# Side-chain changes in a nanobody designed against an eL8/eL30-family protein

The target was a ribosomal protein eL8/eL30/eS12/Gadd45 domain-containing protein from Eubacteriales. Its site combined a charged helix, neighbouring strands and loops, and a helix near the C-terminus. All structures and binding effects were computed, and none was measured.

Target sequence: MTEETASKVAGFLGLCTRAGQLISGQEACVGAIRGGQASLAFLDEGASENTRKRLKDACRSHNVPLYGMPPGRIGRAVGKDGRMAVCIASGSMAQRLVELLQAEISMNQESPVLHPTEK

Starting nanobody (VHH): QVQLVESGGGSVQAGGSLRLSCAASGNTDSIDVMGWFRQAPGKEREGVAALPTYNPDTYYADSVKGRFTVSLDNAKNTVYLQMNSLKPEDTALYYCAADRRLDLGGLLRVSRYDYWGQGTQVTVSA

Modelled complex:
Amino acid sequence: MTEETASKVAGFLGLCTRAGQLISGQEACVGAIRGGQASLAFLDEGASENTRKRLKDACRSHNVPLYGMPPGRIGRAVGKDGRMAVCIASGSMAQRLVELLQAEISMNQESPVLHPTEK
Amino acid sequence: QVQLVESGGGSVQAGGSLRLSCAASGNTDSIDVMGWFRQAPGKEREGVAALPTYNPDTYYADSVKGRFTVSLDNAKNTVYLQMNSLKPEDTALYYCAADRRLDLGGLLRVSRYDYWGQGTQVTVSA
Repeated sequence: MTEETASKVAGFLGLCTRAGQLISGQEACVGAIRGGQASLAFLDEGASENTRKRLKDACRSHNVPLYGMPPGRIGRAVGKDGRMAVCIASGSMAQRLVELLQAEISMNQESPVLHPTEK
Repeated sequence: QVQLVESGGGSVQAGGSLRLSCAASGNTDSIDVMGWFRQAPGKEREGVAALPTYNPDTYYADSVKGRFTVSLDNAKNTVYLQMNSLKPEDTALYYCAADRRLDLGGLLRVSRYDYWGQGTQVTVSA
């Protein structure tokens, strides 16, 4: 995602935290996803292989959207350094954030192709 | 290490259909996104369709929307490209690609992907 999109998402995660809509931590997130209590999940790009697999498998099995965030951004947004996984309780905040992310991702796919020599 | 092997290419007349397959092997748990690309003679390789392995969302180039469908069978680690209403302009070598980033930007960009198959030829005659 672009830095601008990451900043918007981070701001929303902060709002979700203050509104009691954020579920934090790998175990809590997997439980909430499996229980139908969460409708959106985020994972730090630097998460371990085990954490990535657990979140990906839970989200895929229960049709919960999962998005990656740049390293450290989740922890800063929710006030917990090193936090790798969060999810958002089902509701209007989660729905609005999914709509934002889907729109941003669609725009990025349809942009003119540039072929930089660096990655 | 990830290996990708495409199959299902061939020759068809315009208006026909083909289904391509790409079997992934090796460390497949590390794959976050997969895509189909194509390269016609004398042209640059271009994105056709892509999807993340962990969301149901799919992404398409404008030139193939409504005609092509990408799908994933996680149990078989296989991605498919169903190509309907084929046109001579679809003639190309079709490549499967994979990458290990959760970010969903640039899914149709060649530079995004680190793992590539050897390609399968699709030829559409008028």

Both chains were numbered sequentially, without an antibody numbering scheme. Every change was made in the binder, on the best design so far, called the template.

## 1. R101L/G106W

Against the starting template, R101L/G106W lost on predicted affinity. Both CDR3 positions had only grazed the target. L101 now lay against target E45 and T117, while W106 hydrogen-bonded to the backbone of target N108 and V113 and met S111 and H115. These added contacts did not explain the loss.

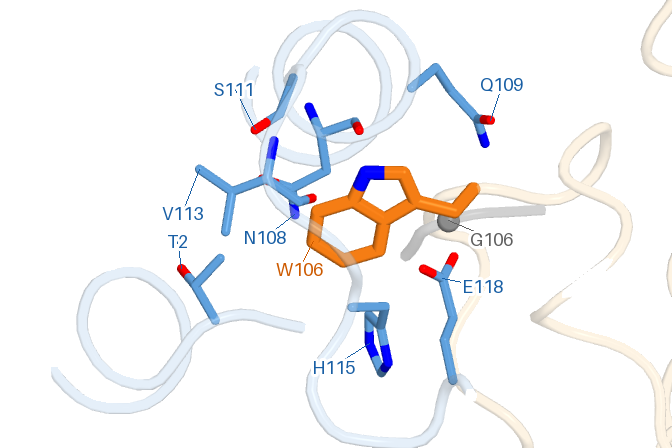
G106W is shown near target N108, Q109, S111, V113 and H115, with the old side chain gray, the new one orange and target residues blue. Throughout, dashed lines are the polar contacts of just the one model drawn; the text follows the consensus of the predictions, so the two can differ.

## 2. D29G/L104K

Versus the template, D29G/L104K was predicted to be the stronger binder and replaced it. In CDR1, G29 kept the backbone hydrogen bond to target K56. In CDR3, K104 preserved leucine's contacts with target Y67, I105 and Q109 and added a hydrogen bond to the L66 backbone. Binder N55 also gained one to the target V64 backbone. Lysine plausibly supplied both a nonpolar stem and a donor tip, although this mutant alone could not apportion credit.

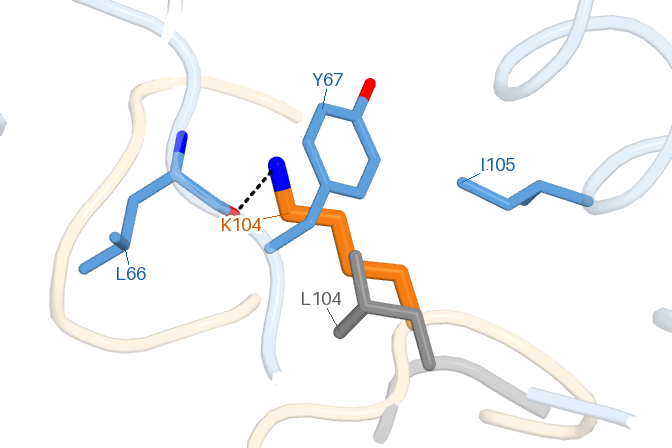
L104K is shown beside target L66, Y67 and I105.

## 3. S30A/D103N

In the model, S30A/D103N left the binder holding the target far less tightly, with no reliable placement. S30 in CDR1 had only brushed target E49, whereas D103 in CDR3 had hydrogen-bonded to the backbone of target M1. Losing an acid near the target's amino terminus may have mattered, but neither change was tested alone.

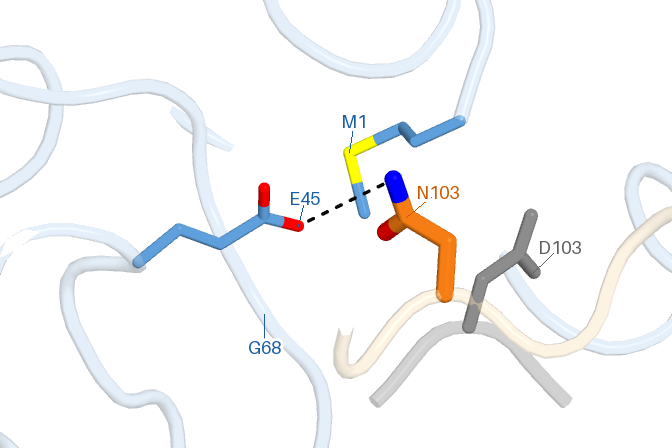
D103N is shown with target M1, E45 and G68.

## 4. K104Y

K104Y lost heavily to the template on computed affinity. Tyrosine reproduced lysine's contacts, including the bond to target L66, and binder L102 gained a backbone bond with target G68. However, binder N55 lost target V64, and framework N74 lost target R60. The rigid ring may have unsettled the surrounding interface.

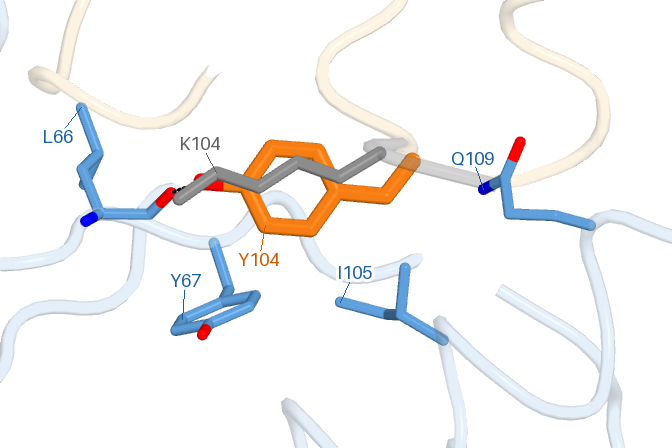
K104Y is shown among target L66, Y67, I105 and Q109.

## 5. L107R

Compared with the template, L107R was expected to be a much weaker binder and could not be positioned with confidence. L107 in CDR3 had bonded to target Q109 through its backbone, which arginine shares, so that contact did not explain the result.

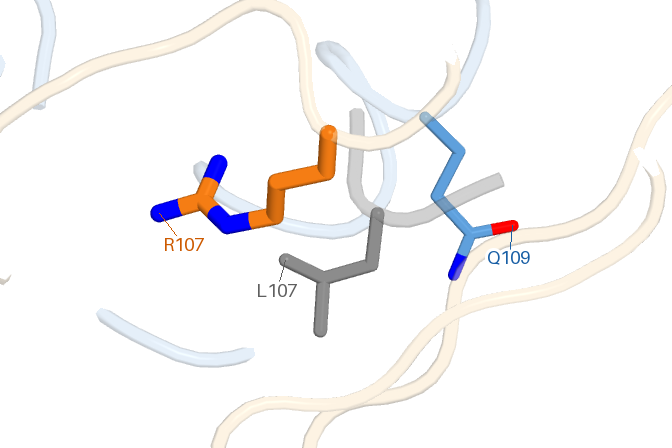
L107R is shown near target Q109.

## 6. K104L

K104L was predicted to loosen binding greatly. The restored leucine still met target Y67 and I105 but could not hydrogen-bond to L66. As with tyrosine, binder N55 and N74 lost target V64 and R60, respectively. Because G29 remained, this reversion pointed to lysine as the source of the gain in mutant 2.

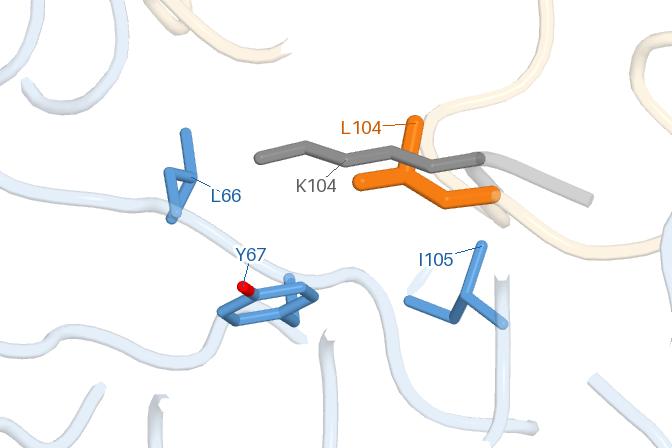
K104L is shown beside target L66, Y67 and I105.

## 7. K104Y/L108S

Against the template, K104Y/L108S lost by a wide margin on modelled affinity. S108 in CDR3 reached target P112 and L114, whereas leucine had only skimmed Q109. The binder shifted, however: Y104 lost its bonds to target L66 and Q109, and binder G29, N55 and L107 each gave up a hydrogen bond. Serine evidently did not rescue K104Y.

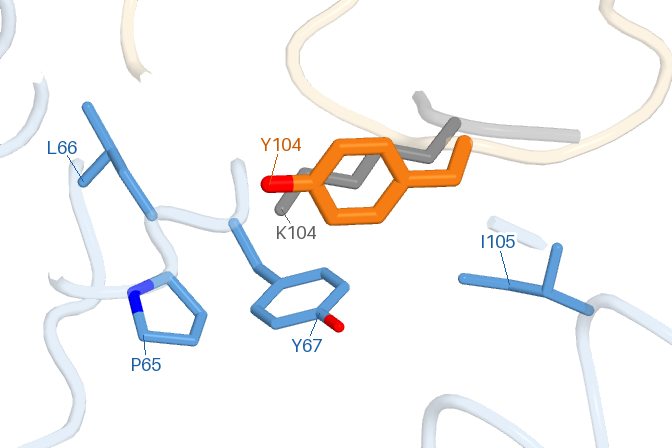
K104Y is shown with target P65, L66, Y67 and I105.

## 8. N55V/D103Y

Versus the template, N55V/D103Y was predicted to be by far the weaker binder, and its placement was uncertain. Valine removed the CDR2 amide that had bonded to the target backbone at V64 and L66, while tyrosine replaced the acid beside target M1. Either could have been responsible.

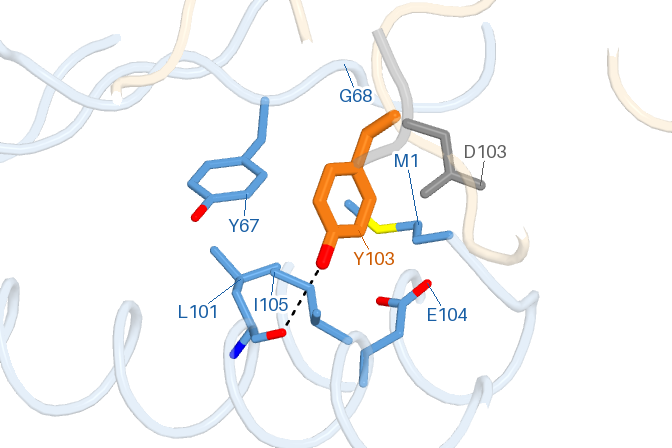
D103Y is shown near target M1, Y67, G68, E104 and I105.

## 9. N55S/R109S

N55S/R109S left the binder with much weaker computed binding. Neither serine kept a stable contact, whereas N55 had engaged target V64, P65 and L66, and R109 in CDR3 the target N108 backbone. Binder K104 also lost target L66 and Y67, and L107 lost target Q109. Serine was probably too short at position 55, although its effect was not isolated.

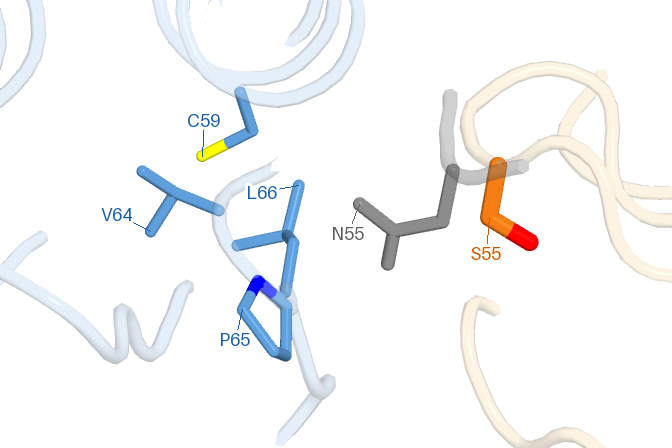
N55S is shown with target C59, V64, P65 and L66.

## 10. L102R

L102R fell far behind the template on predicted affinity and yielded no dependable complex. L102 in CDR3 had nestled among target L43, E45, K56 and G68. A long cation probably fitted poorly in this confined space, close to target R52 and K56.

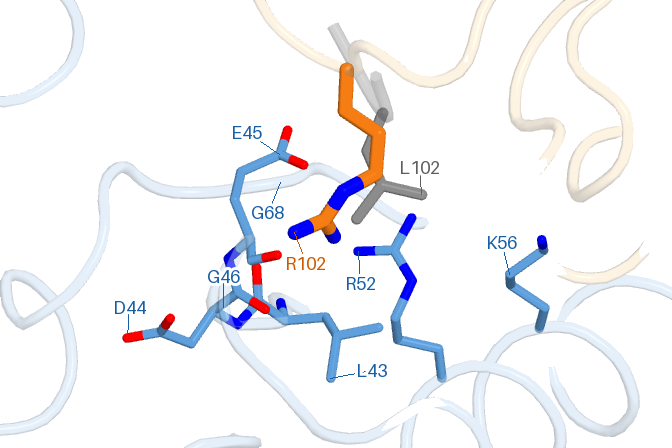
L102R, overlaid on the template's pose, is shown among target L43, E45, R52, K56 and G68.

## 11. N55D

Relative to the template, N55D was expected to be a far weaker binder. Aspartate kept the contact with target P65 and the bond to L66 but lost the bond to V64, and binder Y59 lost target Q109. Asparagine can both donate and accept hydrogen bonds, so this similarly shaped acceptor suggested that the target backbone needed a donor.

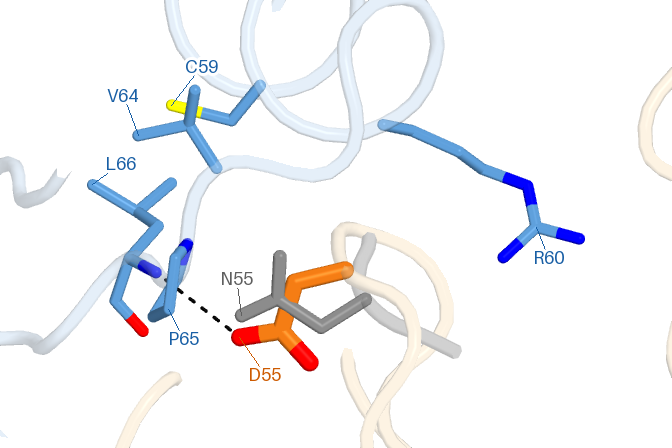
N55D is shown beside target V64, P65 and L66.

## 12. D32E/L102T

D32E/L102T was computed to weaken binding sharply, leaving the binder's position unresolved. D32 in CDR1 had formed salt bridges with target R52 and K56. Glutamate may have overreached, or the smaller, polar threonine may have underfilled the space beside target L43; the effects were not separated.

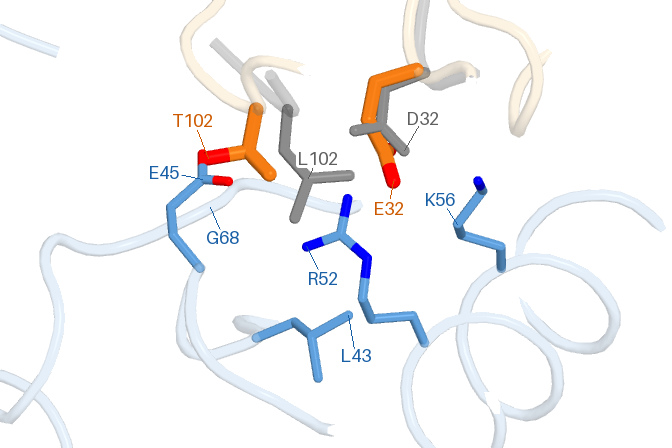
D32E/L102T, overlaid on the template's pose, is shown with target L43, E45, R52, K56 and G68.

## 13. G105T

Against the template, G105T won on predicted affinity and was carried forward. Glycine in CDR3 had hardly reached target N108 and Q109, whereas threonine rested against target I105 and N108. Its small branched side chain probably filled a gap along that helix and may have stiffened the loop.

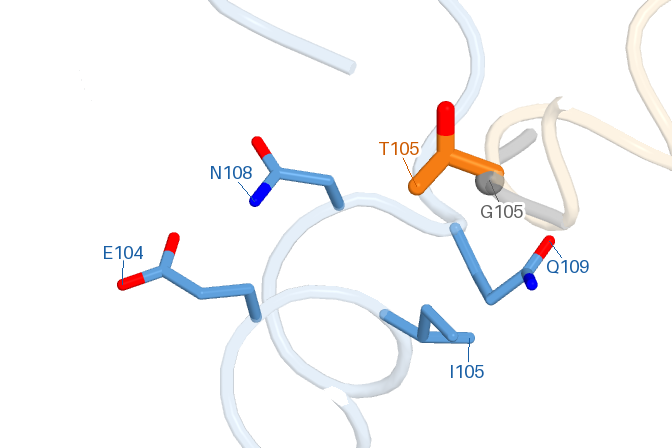
G105T is shown beside target E104, I105, N108 and Q109.

## 14. R100I

Versus the new template, R100I was predicted to be the weaker binder. R100 in CDR3 had formed a salt bridge with target E49 while lying against the like-charged R52. Isoleucine made only a backbone bond to target R52, suggesting that the salt bridge had outweighed any repulsion.

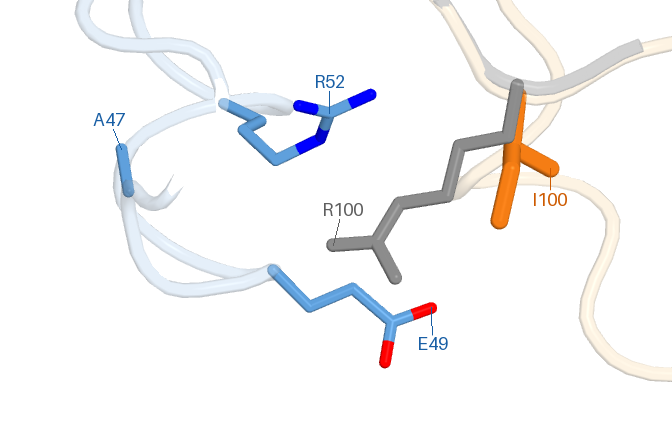
R100I is shown with target A47, E49 and R52.

## 15. Y54L/L108Y

In the model, Y54L/L108Y left the binder attached far less tightly and without a trustworthy orientation. Y54 in CDR2 had covered target K56 and L66, while L108 had no lasting contact. The lost ring at 54 or the added bulk at 108 could have been the cause.

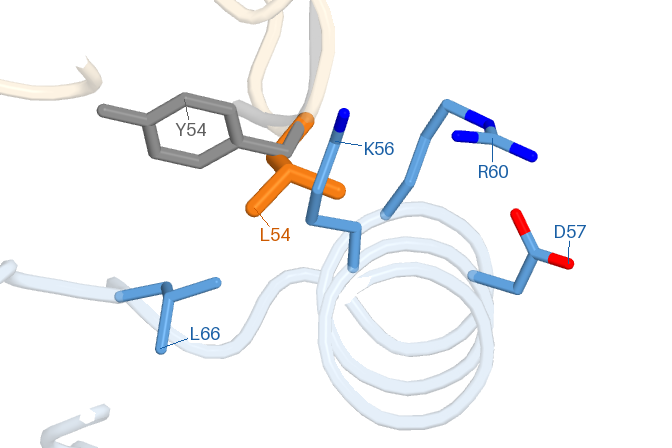
Y54L, overlaid on the template's pose, is shown near target K56, D57, R60 and L66.

## 16. L102I/L107I

L102I/L107I lost to the template on computed affinity. I107 kept the backbone bond to target Q109. I102 gave up leucine's packing against target E45 but added L66, Y67 and a backbone bond with G68. The contacts offered no clear explanation, although branching nearer the backbone may have strained either position.

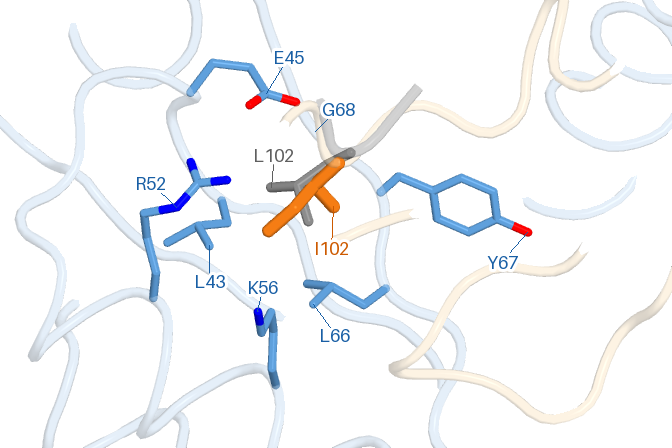
L102I is shown among target L43, E45, K56, L66, Y67 and G68.

## 17. R109V

Versus the template, R109V was expected to be about as good a binder and was not adopted. Valine met target S111 as well as P112, which arginine had already touched, and binder L107 and L108 gained contacts with target Q109 and E110, respectively. Charge appeared dispensable here.

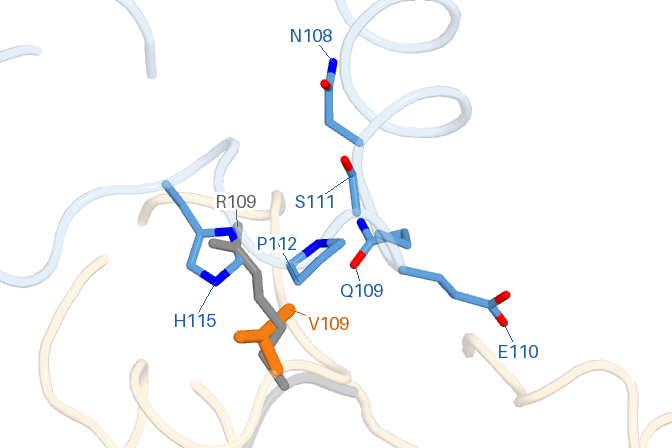
R109V is shown near target Q109, E110, S111 and P112.

## 18. L107F

L107F was predicted to leave binding much weaker. The backbone bond to target Q109 disappeared, as did the salt bridge from binder R100 to target E49. Binder N74 and L102 also lost target R60 and K56, respectively. Together with L107R, this suggested that larger side chains here disturbed how CDR3 sat on the target.

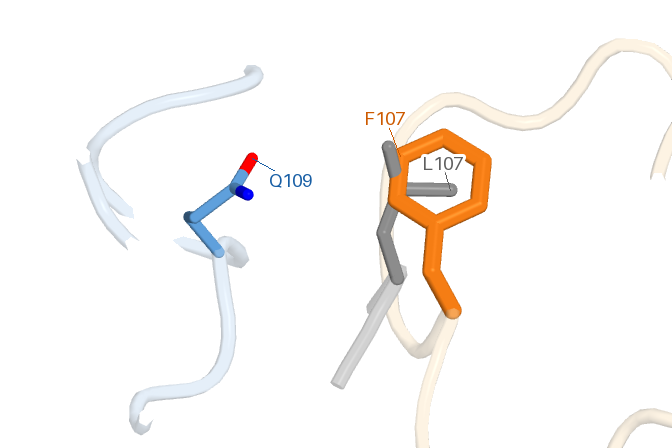
L107F is shown near target Q109.

## Final design and target preferences

The best design, D29G/L104K/G105T, was predicted to bind far more strongly than the starting nanobody, with a confidently modelled interface.

Final sequence: QVQLVESGGGSVQAGGSLRLSCAASGNTGSIDVMGWFRQAPGKEREGVAALPTYNPDTYYADSVKGRFTVSLDNAKNTVYLQMNSLKPEDTALYYCAADRRLDKTGLLRVSRYDYWGQGTQVTVSA

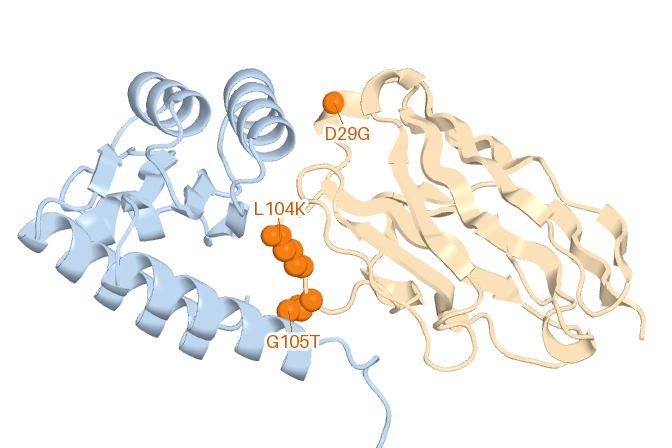
The final complex is shown with the target pale blue, the binder pale orange and side chains differing from the start as orange spheres.

The predictions favored an interface centred on CDR3: arginine at 100 for target E49, leucine at 102 beside target L43, lysine at 104 spanning target Y67 and I105 to reach the L66 backbone, and a small threonine at 105 against target I105 and N108. Leucine was preferred at 107, and asparagine at 55 in CDR2, apparently as both donor and acceptor for the target backbone. Binder D32, Y54 and D103 appeared worth keeping, although they were altered only in double mutants, while position 109 tolerated valine.

The predictions disfavored isoleucine at 100, arginine at 102, leucine or tyrosine at 104, bulkier residues at 107 and an acid at 55. Extra contacts alone did not ensure better computed binding, and changes that disturbed existing polar contacts generally fared poorly.